# A helical minibinder against gamma-glutamylcyclotransferase

Target, gamma-glutamylcyclotransferase from a Gammaproteobacteria bacterium: MSKLLYFAYGSNMSMPRLTSRVPSARAITSAKLVGHNFTFHKISITGSGKCHIACTNNPDDIVWGIVFEILAIEKILLDEKEDLGRGYNVKQVSVSGKNGEIISAFTYYGLVLESSLKPFIWYKEHVLRGAEEHDLPPDYIKVIQAFKSIPDPDKKIHEHELSIYRQQIKRLA

Starting binder, 66 residues: MNLYEQFIASQPNQEEGREVLELIRLSYDKGHSEEEIISLLMKIFGKTIEEATFREAYRVFKEMNQ

Structure prediction before any mutation:
Amino acid sequence: MSKLLYFAYGSNMSMPRLTSRVPSARAITSAKLVGHNFTFHKISITGSGKCHIACTNNPDDIVWGIVFEILAIEKILLDEKEDLGRGYNVKQVSVSGKNGEIISAFTYYGLVLESSLKPFIWYKEHVLRGAEEHDLPPDYIKVIQAFKSIPDPDKKIHEHELSIYRQQIKRLA
Amino acid sequence: MNLYEQFIASQPNQEEGREVLELIRLSYDKGHSEEEIISLLMKIFGKTIEEATFREAYRVFKEMNQ
Repeated sequence: MSKLLYFAYGSNMSMPRLTSRVPSARAITSAKLVGHNFTFHKISITGSGKCHIACTNNPDDIVWGIVFEILAIEKILLDEKEDLGRGYNVKQVSVSGKNGEIISAFTYYGLVLESSLKPFIWYKEHVLRGAEEHDLPPDYIKVIQAFKSIPDPDKKIHEHELSIYRQQIKRLA
Repeated sequence: MNLYEQFIASQPNQEEGREVLELIRLSYDKGHSEEEIISLLMKIFGKTIEEATFREAYRVFKEMNQ
């Protein structure tokens, strides 16, 4: 089956979260995207901030992420989750892998942005856990950590979103 | 022919039949329930393959993995 390379820089860096959406996903390498800046300024249905990358063309601006391999037939599952054409759009990017190799991959960028938005705590936790899981640079993780986050007023959603990190213990109990 | 080959041969599009079985295997290995797997298959193939066919494919997968 044919495969695609996907550069994830947000909550999809978390393997438990990504494979719940895209069962075939396999991590290839951590990677950096030069000339881009990371924010939580993409508008969501709930009014919270979601991950976005803005092209700045400044070589000092770097976004770290993970290149995943997925089956080409699964791309529609990601497109649905990203609300392609309304929430996010897709573009091809060149990223530098762990060993300096240049990798062409698709990625999503936000369409409707608001700079005052803050992510929900659980959403930022997905981003942080993914970054830590794949050993992204500690200084980059500190940059992500420094973004302010807000509690989700829906506590059931908060518990549900983070349950994928505790599910095995709950089931045994 | 094994049960996988029989299932694939019975499909109007044999390549889609192979893809359905592989996605069932991958999803099952990640801990997805039958209902979660059917939902994923409907999103990818629902325009060309009926739900009953996905449930048959799931039964074939379970039989072959006993």

The site includes the target's M1, its T19 to S24 stretch and a helix carrying I73, E74, L77 and E80. The binder meets it with helices 2 and 3 and the loop between them. All structures and outcomes here are computed predictions, with no experimental check. Each mutant is made from and compared with the parent, the best design so far.

## Helix 3, the loop and their surroundings

The first swap is F to D at position 45, in helix 3, where the ring only grazes target I73. According to the prediction, it makes the binder far worse at holding the target. No reliable bound arrangement emerges. With so little target contact to lose, F45 may matter mainly to the binder's hydrophobic core, where a charge would be costly.

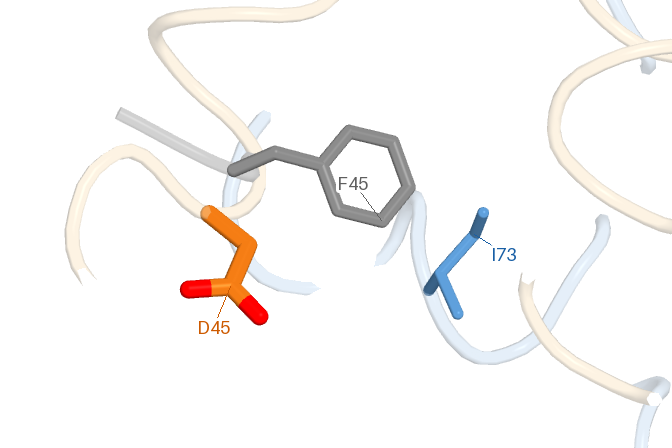
F to D at position 45 near target I73, with the old side chain gray, the new one orange and target residues blue. Only one of the repeated predictions is pictured each time, with dashes for its possible hydrogen bonds; the text counts only contacts that most of the models share.

In the loop, H32 hydrogen-bonds to the backbone of target T19 and rests against target S20. As for H to F at position 32, the modelled binder ends up binding better, and this mutant becomes the parent. F32 gives up the hydrogen bond but touches target S20 and P23, while binder K30 trades its contact with target T19 for a bond to the P23 backbone. A larger, less polar ring probably suits the proline surface.

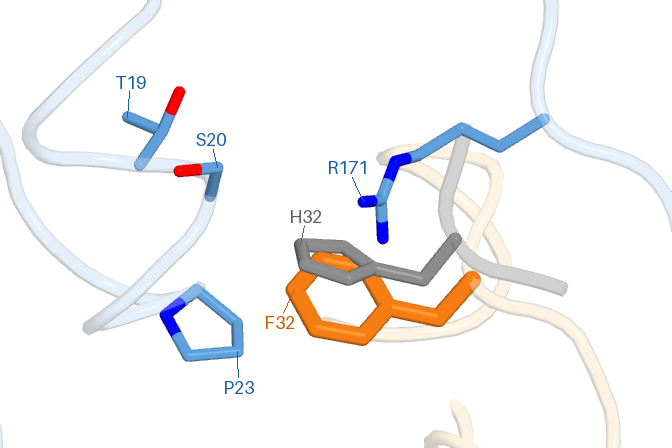
H to F at position 32, with target T19, S20, P23 and R171.

Next come Y to N at position 28 and Y to F at position 58, in helices 2 and 4. Neither tyrosine steadily touches the target. The model says the pair greatly weakens the interface. The replacements make no lasting contact either, so the contacts offer no explanation; a disturbed binder fold is one possibility.

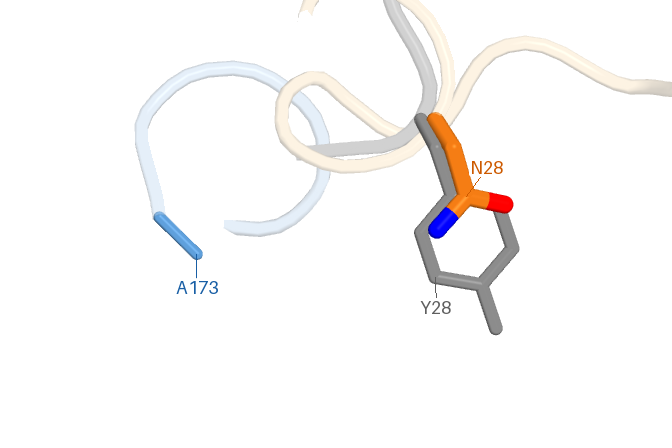
Y to N at position 28, with target A173.

F to H at position 32 is paired with S to T at position 33. F32 lies against target S20 and P23, while its loop neighbor has no steady partner. For this binder, the pair is predicted to hinder binding. H32 retains only target S20, and binder K30 and F45 lose their holds on target P23 and I73. This agrees with the earlier preference for phenylalanine, though the threonine may contribute.

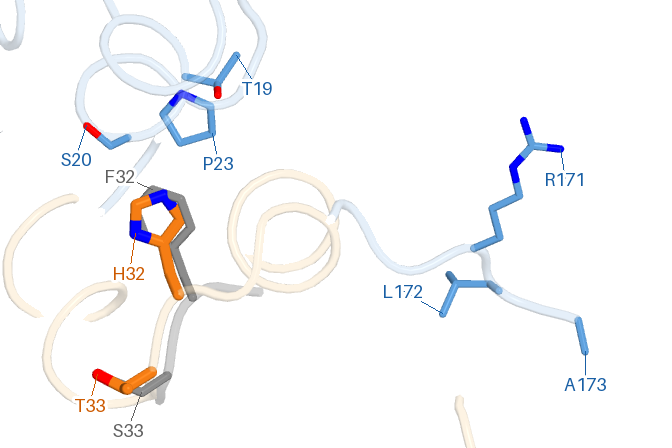
F to H at position 32 and S to T at position 33, with target T19, S20, P23 and R171.

Another mutant combines E to Q at position 19, where helix 2 touches target M1 and I73, with F to Y at position 32, against target S20 and P23. According to the prediction, the binder becomes better at holding the target, and both swaps carry forward. Q19 keeps the same partners. Y32 keeps its own, leans on target T19 and hydrogen-bonds to the backbone of target T19, S20 and R21. Either those bonds or the removal of a charge at position 19 could explain the gain.

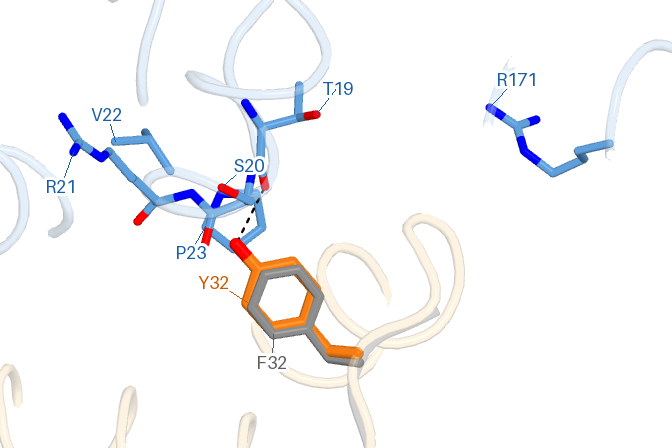
F to Y at position 32, with target T19 through P23 and R171.

## The helices facing target P23, I73 and L77

Binder K30 hydrogen-bonds to the backbone of target P23, and binder L40 sits against target P23 and L77. As for K to R at position 30 with L to K at position 40, the modelled binder ends up binding far worse. The model cannot settle on a placement. A charge on that hydrophobic patch is a plausible cause, but the bulkier arginine may share the blame.

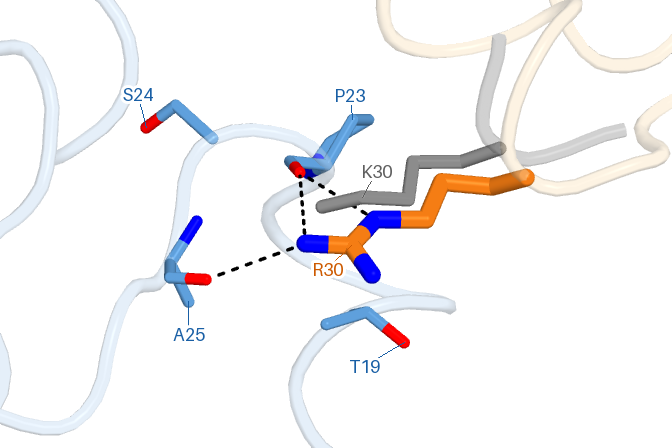
K to R at position 30, with target T19, P23, S24 and A25.

N to Q at position 65 changes a helix 4 residue with no steady target contact. The model says it leaves the interface about as strong as before, and the parent stays. Q65 also finds no partner, as seems natural for a mild change away from the site.

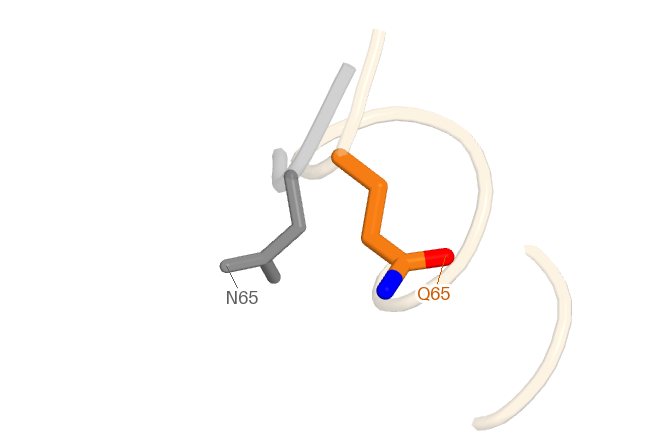
N to Q at position 65, with no target residue close enough to draw.

In helix 3, L to F at position 40 comes with I to L at position 44. L40 touches target P23 and L77, and I44 touches target I73 and L77. For this binder, the pair is expected to hinder binding severely. No dependable complex is predicted. Both replacements are hydrophobic, which suggests that size or shape matters at one or both positions.

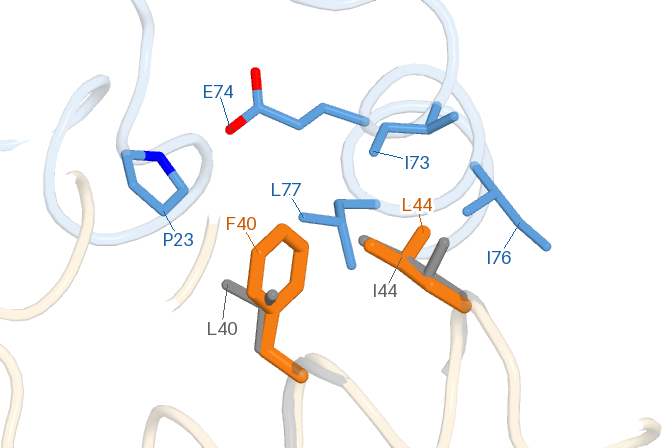
L to F at position 40 and I to L at position 44, overlaid on the parent's pose, with target P23, I73, E74 and L77.

L to R at position 23 replaces a helix 2 leucine resting against target E74. According to the prediction, the binder becomes much worse at holding the target, with no trustworthy docked position. Arginine might seem a natural partner for glutamate, but it is probably too long and polar for a spot that is also close to target I73.

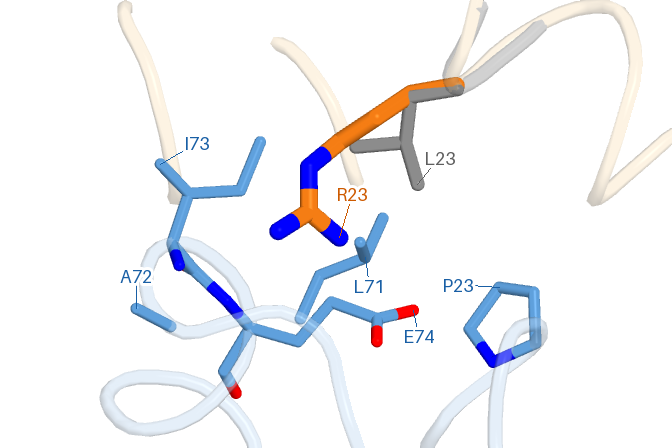
L to R at position 23, overlaid on the parent's pose, with target P23, L71, I73 and E74.

## Helix 2 and its neighbors

Binder S27 touches target P23, while T53 in helix 4 has no steady target contact. As for S to Y at position 27 with T to V at position 53, the modelled binder ends up binding better, and both swaps enter the parent. Y27 stays against target P23 and hydrogen-bonds to target E74. Binder L23 shifts from target E74 to M1, and Y32 lets go of target S20. The tyrosine's reach is an appealing explanation, though V53, still without a target partner, could help through the fold.

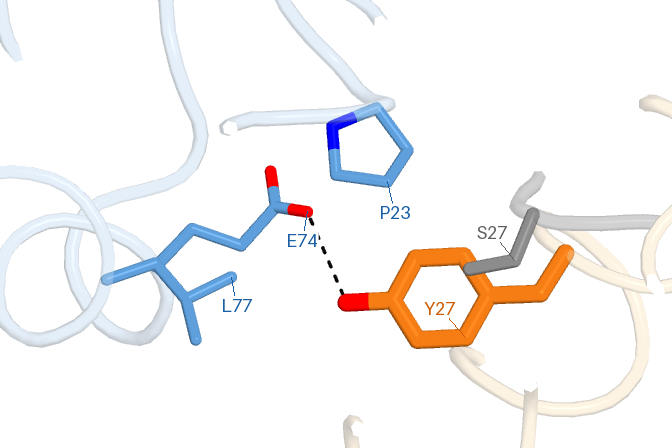
S to Y at position 27, with target P23, E74 and L77.

L to K at position 40 now comes alone, with the leucine resting on target L77. The model says it weakens the interface. K40 touches target P23 instead. Binder Y27 gains packing against target E74, but Q19 loses target I73 and K30 loses its bond to the target's backbone. Lysine seems a poor substitute for leucine-against-leucine packing.

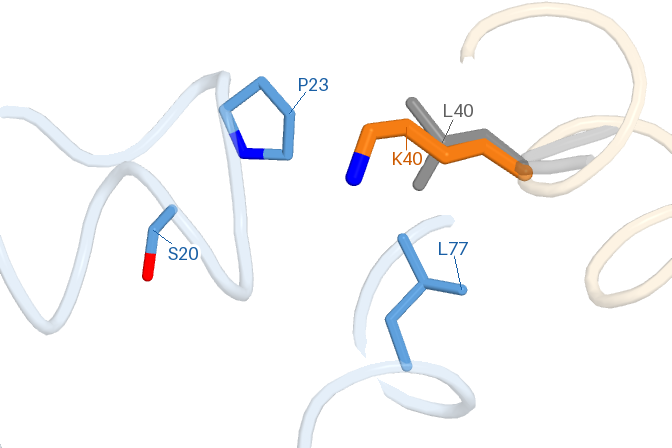
L to K at position 40, with target S20, P23 and L77.

Q to I at position 19 replaces a side chain spanning target M1 and I73. For this binder, the swap is predicted to hinder binding. I19 reaches only target M1, binder E22 loses that same methionine, and K30's backbone bond disappears. The longer, polar glutamate and glutamine may fit here better than a short, branched side chain.

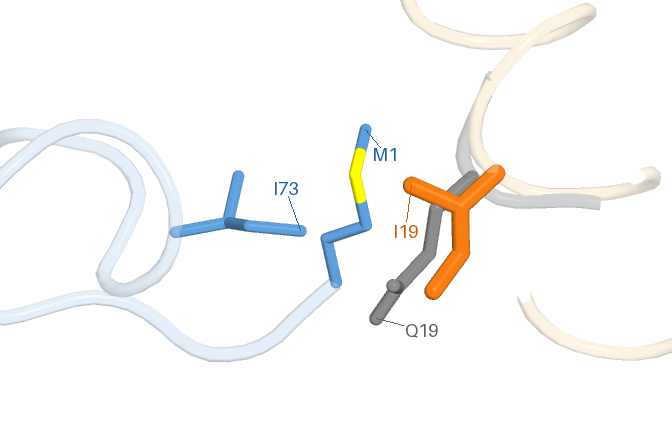
Q to I at position 19, with target M1 and I73.

E to V at position 22 joins Y to L at position 27. E22 touches target M1, while Y27 lies against target P23 and bonds to target E74. According to the prediction, the binder is left far worse at holding the target. Its placement becomes uncertain. Leucine cannot make the hydrogen bond, and valine is less suited to a helix, so either could be responsible.

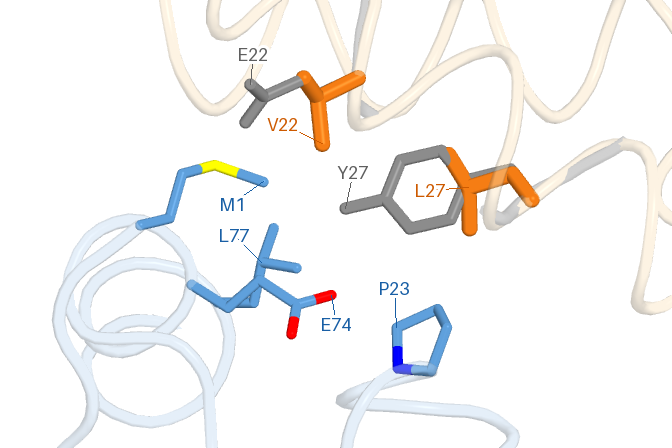
E to V at position 22 and Y to L at position 27, overlaid on the parent's pose, with target M1, P23, E74 and L77.

Binder Y27 links target P23 and E74, and binder L40 covers target L77. As for Y to S at position 27 with L to F at position 40, the modelled binder ends up binding far worse, with no convincing bound structure. Serine is tolerated in earlier parents, whereas both F40 mutants fare badly. Crowding by phenylalanine is therefore a suspect, though it is never tested alone.

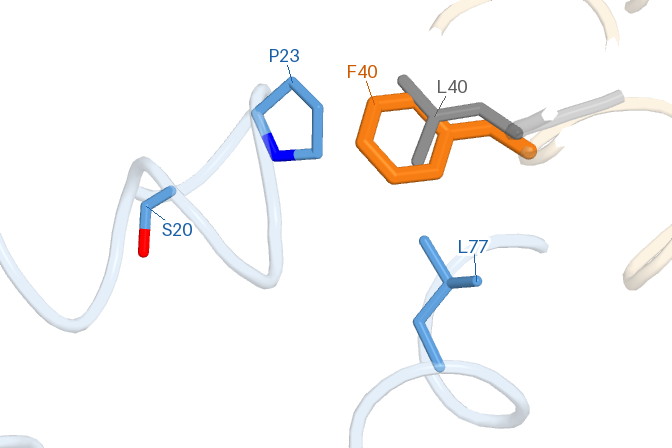
L to F at position 40, with target S20, P23 and L77.

## The loop and its flanking helices

Y to F at position 32 removes the hydroxyl from a residue that touches target P23 and bonds to the backbone of target T19. The model says this strengthens the interface, and the mutant becomes the parent. F32 lies against target P23 and R171. Binder E36 forms a salt bridge with that arginine and Y27 packs against target E74, although K30's backbone bond goes. The hydroxyl appears dispensable here, hinting that the earlier gain with Y32 may owe something to Q19.

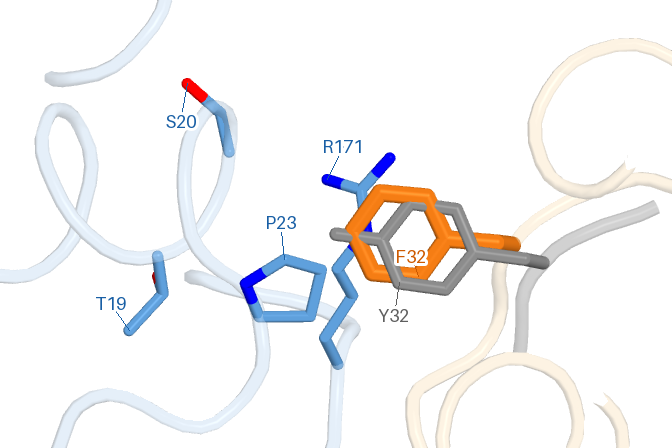
Y to F at position 32, with target T19, S20, P23 and R171.

In helix 3, E to D at position 36 accompanies K to V at position 43. E36 pairs with target R171; K43 touches target L77 and pairs with E80, but sits near the like-charged target K81. For this binder, the combination is predicted to be roughly binding-neutral, so the parent stays. Both salt bridges vanish, as does binder F32's contact with target R171, while V43 touches target I76 and L77. Hydrophobic packing and relief from repulsion may offset the losses.

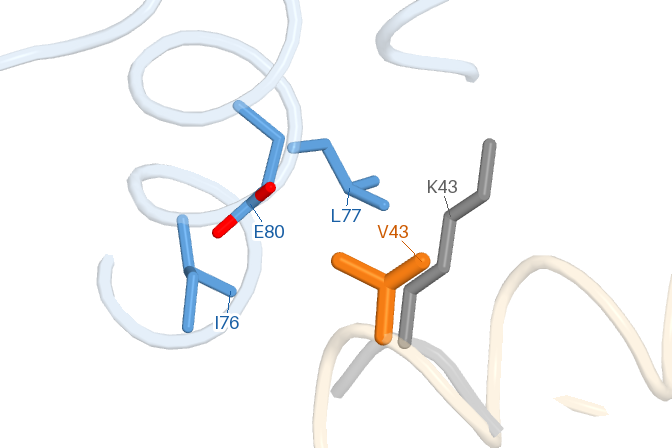
K to V at position 43, with target I76, L77 and E80.

K to F at position 30 is combined with L to Q at position 40, residues that touch target P23 and L77 respectively. According to the prediction, the binder becomes much worse at holding the target. F30 spreads over target T19, S20 and P23, and Q40 still meets target L77, but binder F32 and E36 both lose target R171. The new ring may displace the loop, or glutamine may be too polar for its patch.

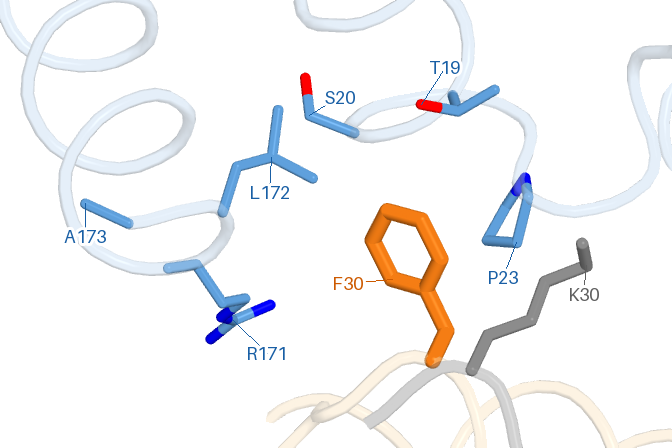
K to F at position 30, with target T19, S20, P23 and R171.

Binder L26 rests on target S24, and binder I44 on target I73 and L77. As for L to E at position 26 with I to L at position 44, the modelled binder ends up binding far worse. E26 has no steady partner and L44 keeps only target L77. Binder L23, Y27 and F32 also lose packing against target I73, E74 and R171, respectively. The added charge, the altered branching or both may loosen the fit.

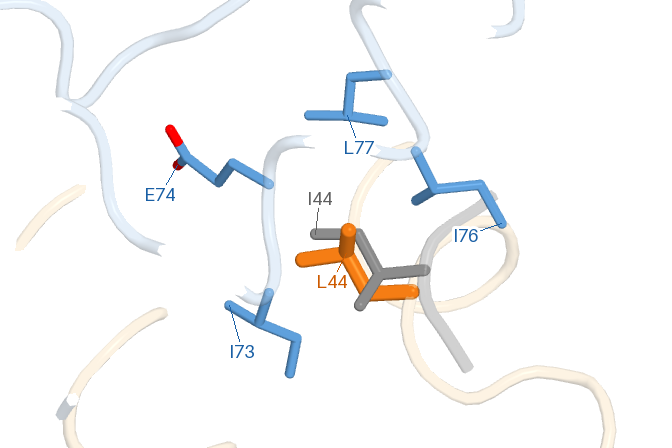
I to L at position 44, with target I73, E74, I76 and L77.

## What this target wants

The best design overall carries Q19, Y27, F32 and V53, and its confidently modelled interface is predicted to be far better than the starting one.

Final binder: MNLYEQFIASQPNQEEGRQVLELIRLYYDKGFSEEEIISLLMKIFGKTIEEAVFREAYRVFKEMNQ

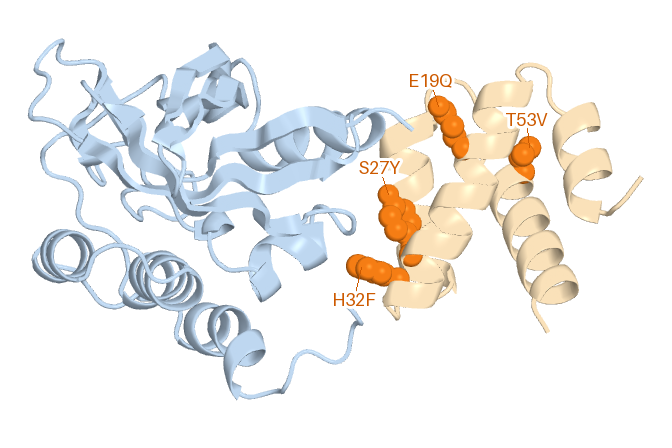
The final complex, with the target pale blue, the binder pale orange and side chains that differ from the start as orange spheres.

The predictions favor a closely fitted hydrophobic center: binder L23, L40 and I44 against target M1, I73 and L77, with binder L26 beside target S24. Around target P23 they favor aromatic rings, with phenylalanine at binder position 32 and, less certainly, a tyrosine at 27 that reaches target E74. Long polar side chains remain at binder positions 19, 22 and 30. The salt bridges from binder E36 and K43 appear replaceable, at least when V43 supplies packing.

The predictions argue against positive charge at binder positions 23 and 40, aspartate at 45 and isoleucine at 19. F40 and L44 also look unfavorable, though each is seen only alongside another swap. Even residues with little or no target contact call for care, since they may support the fold that presents this surface.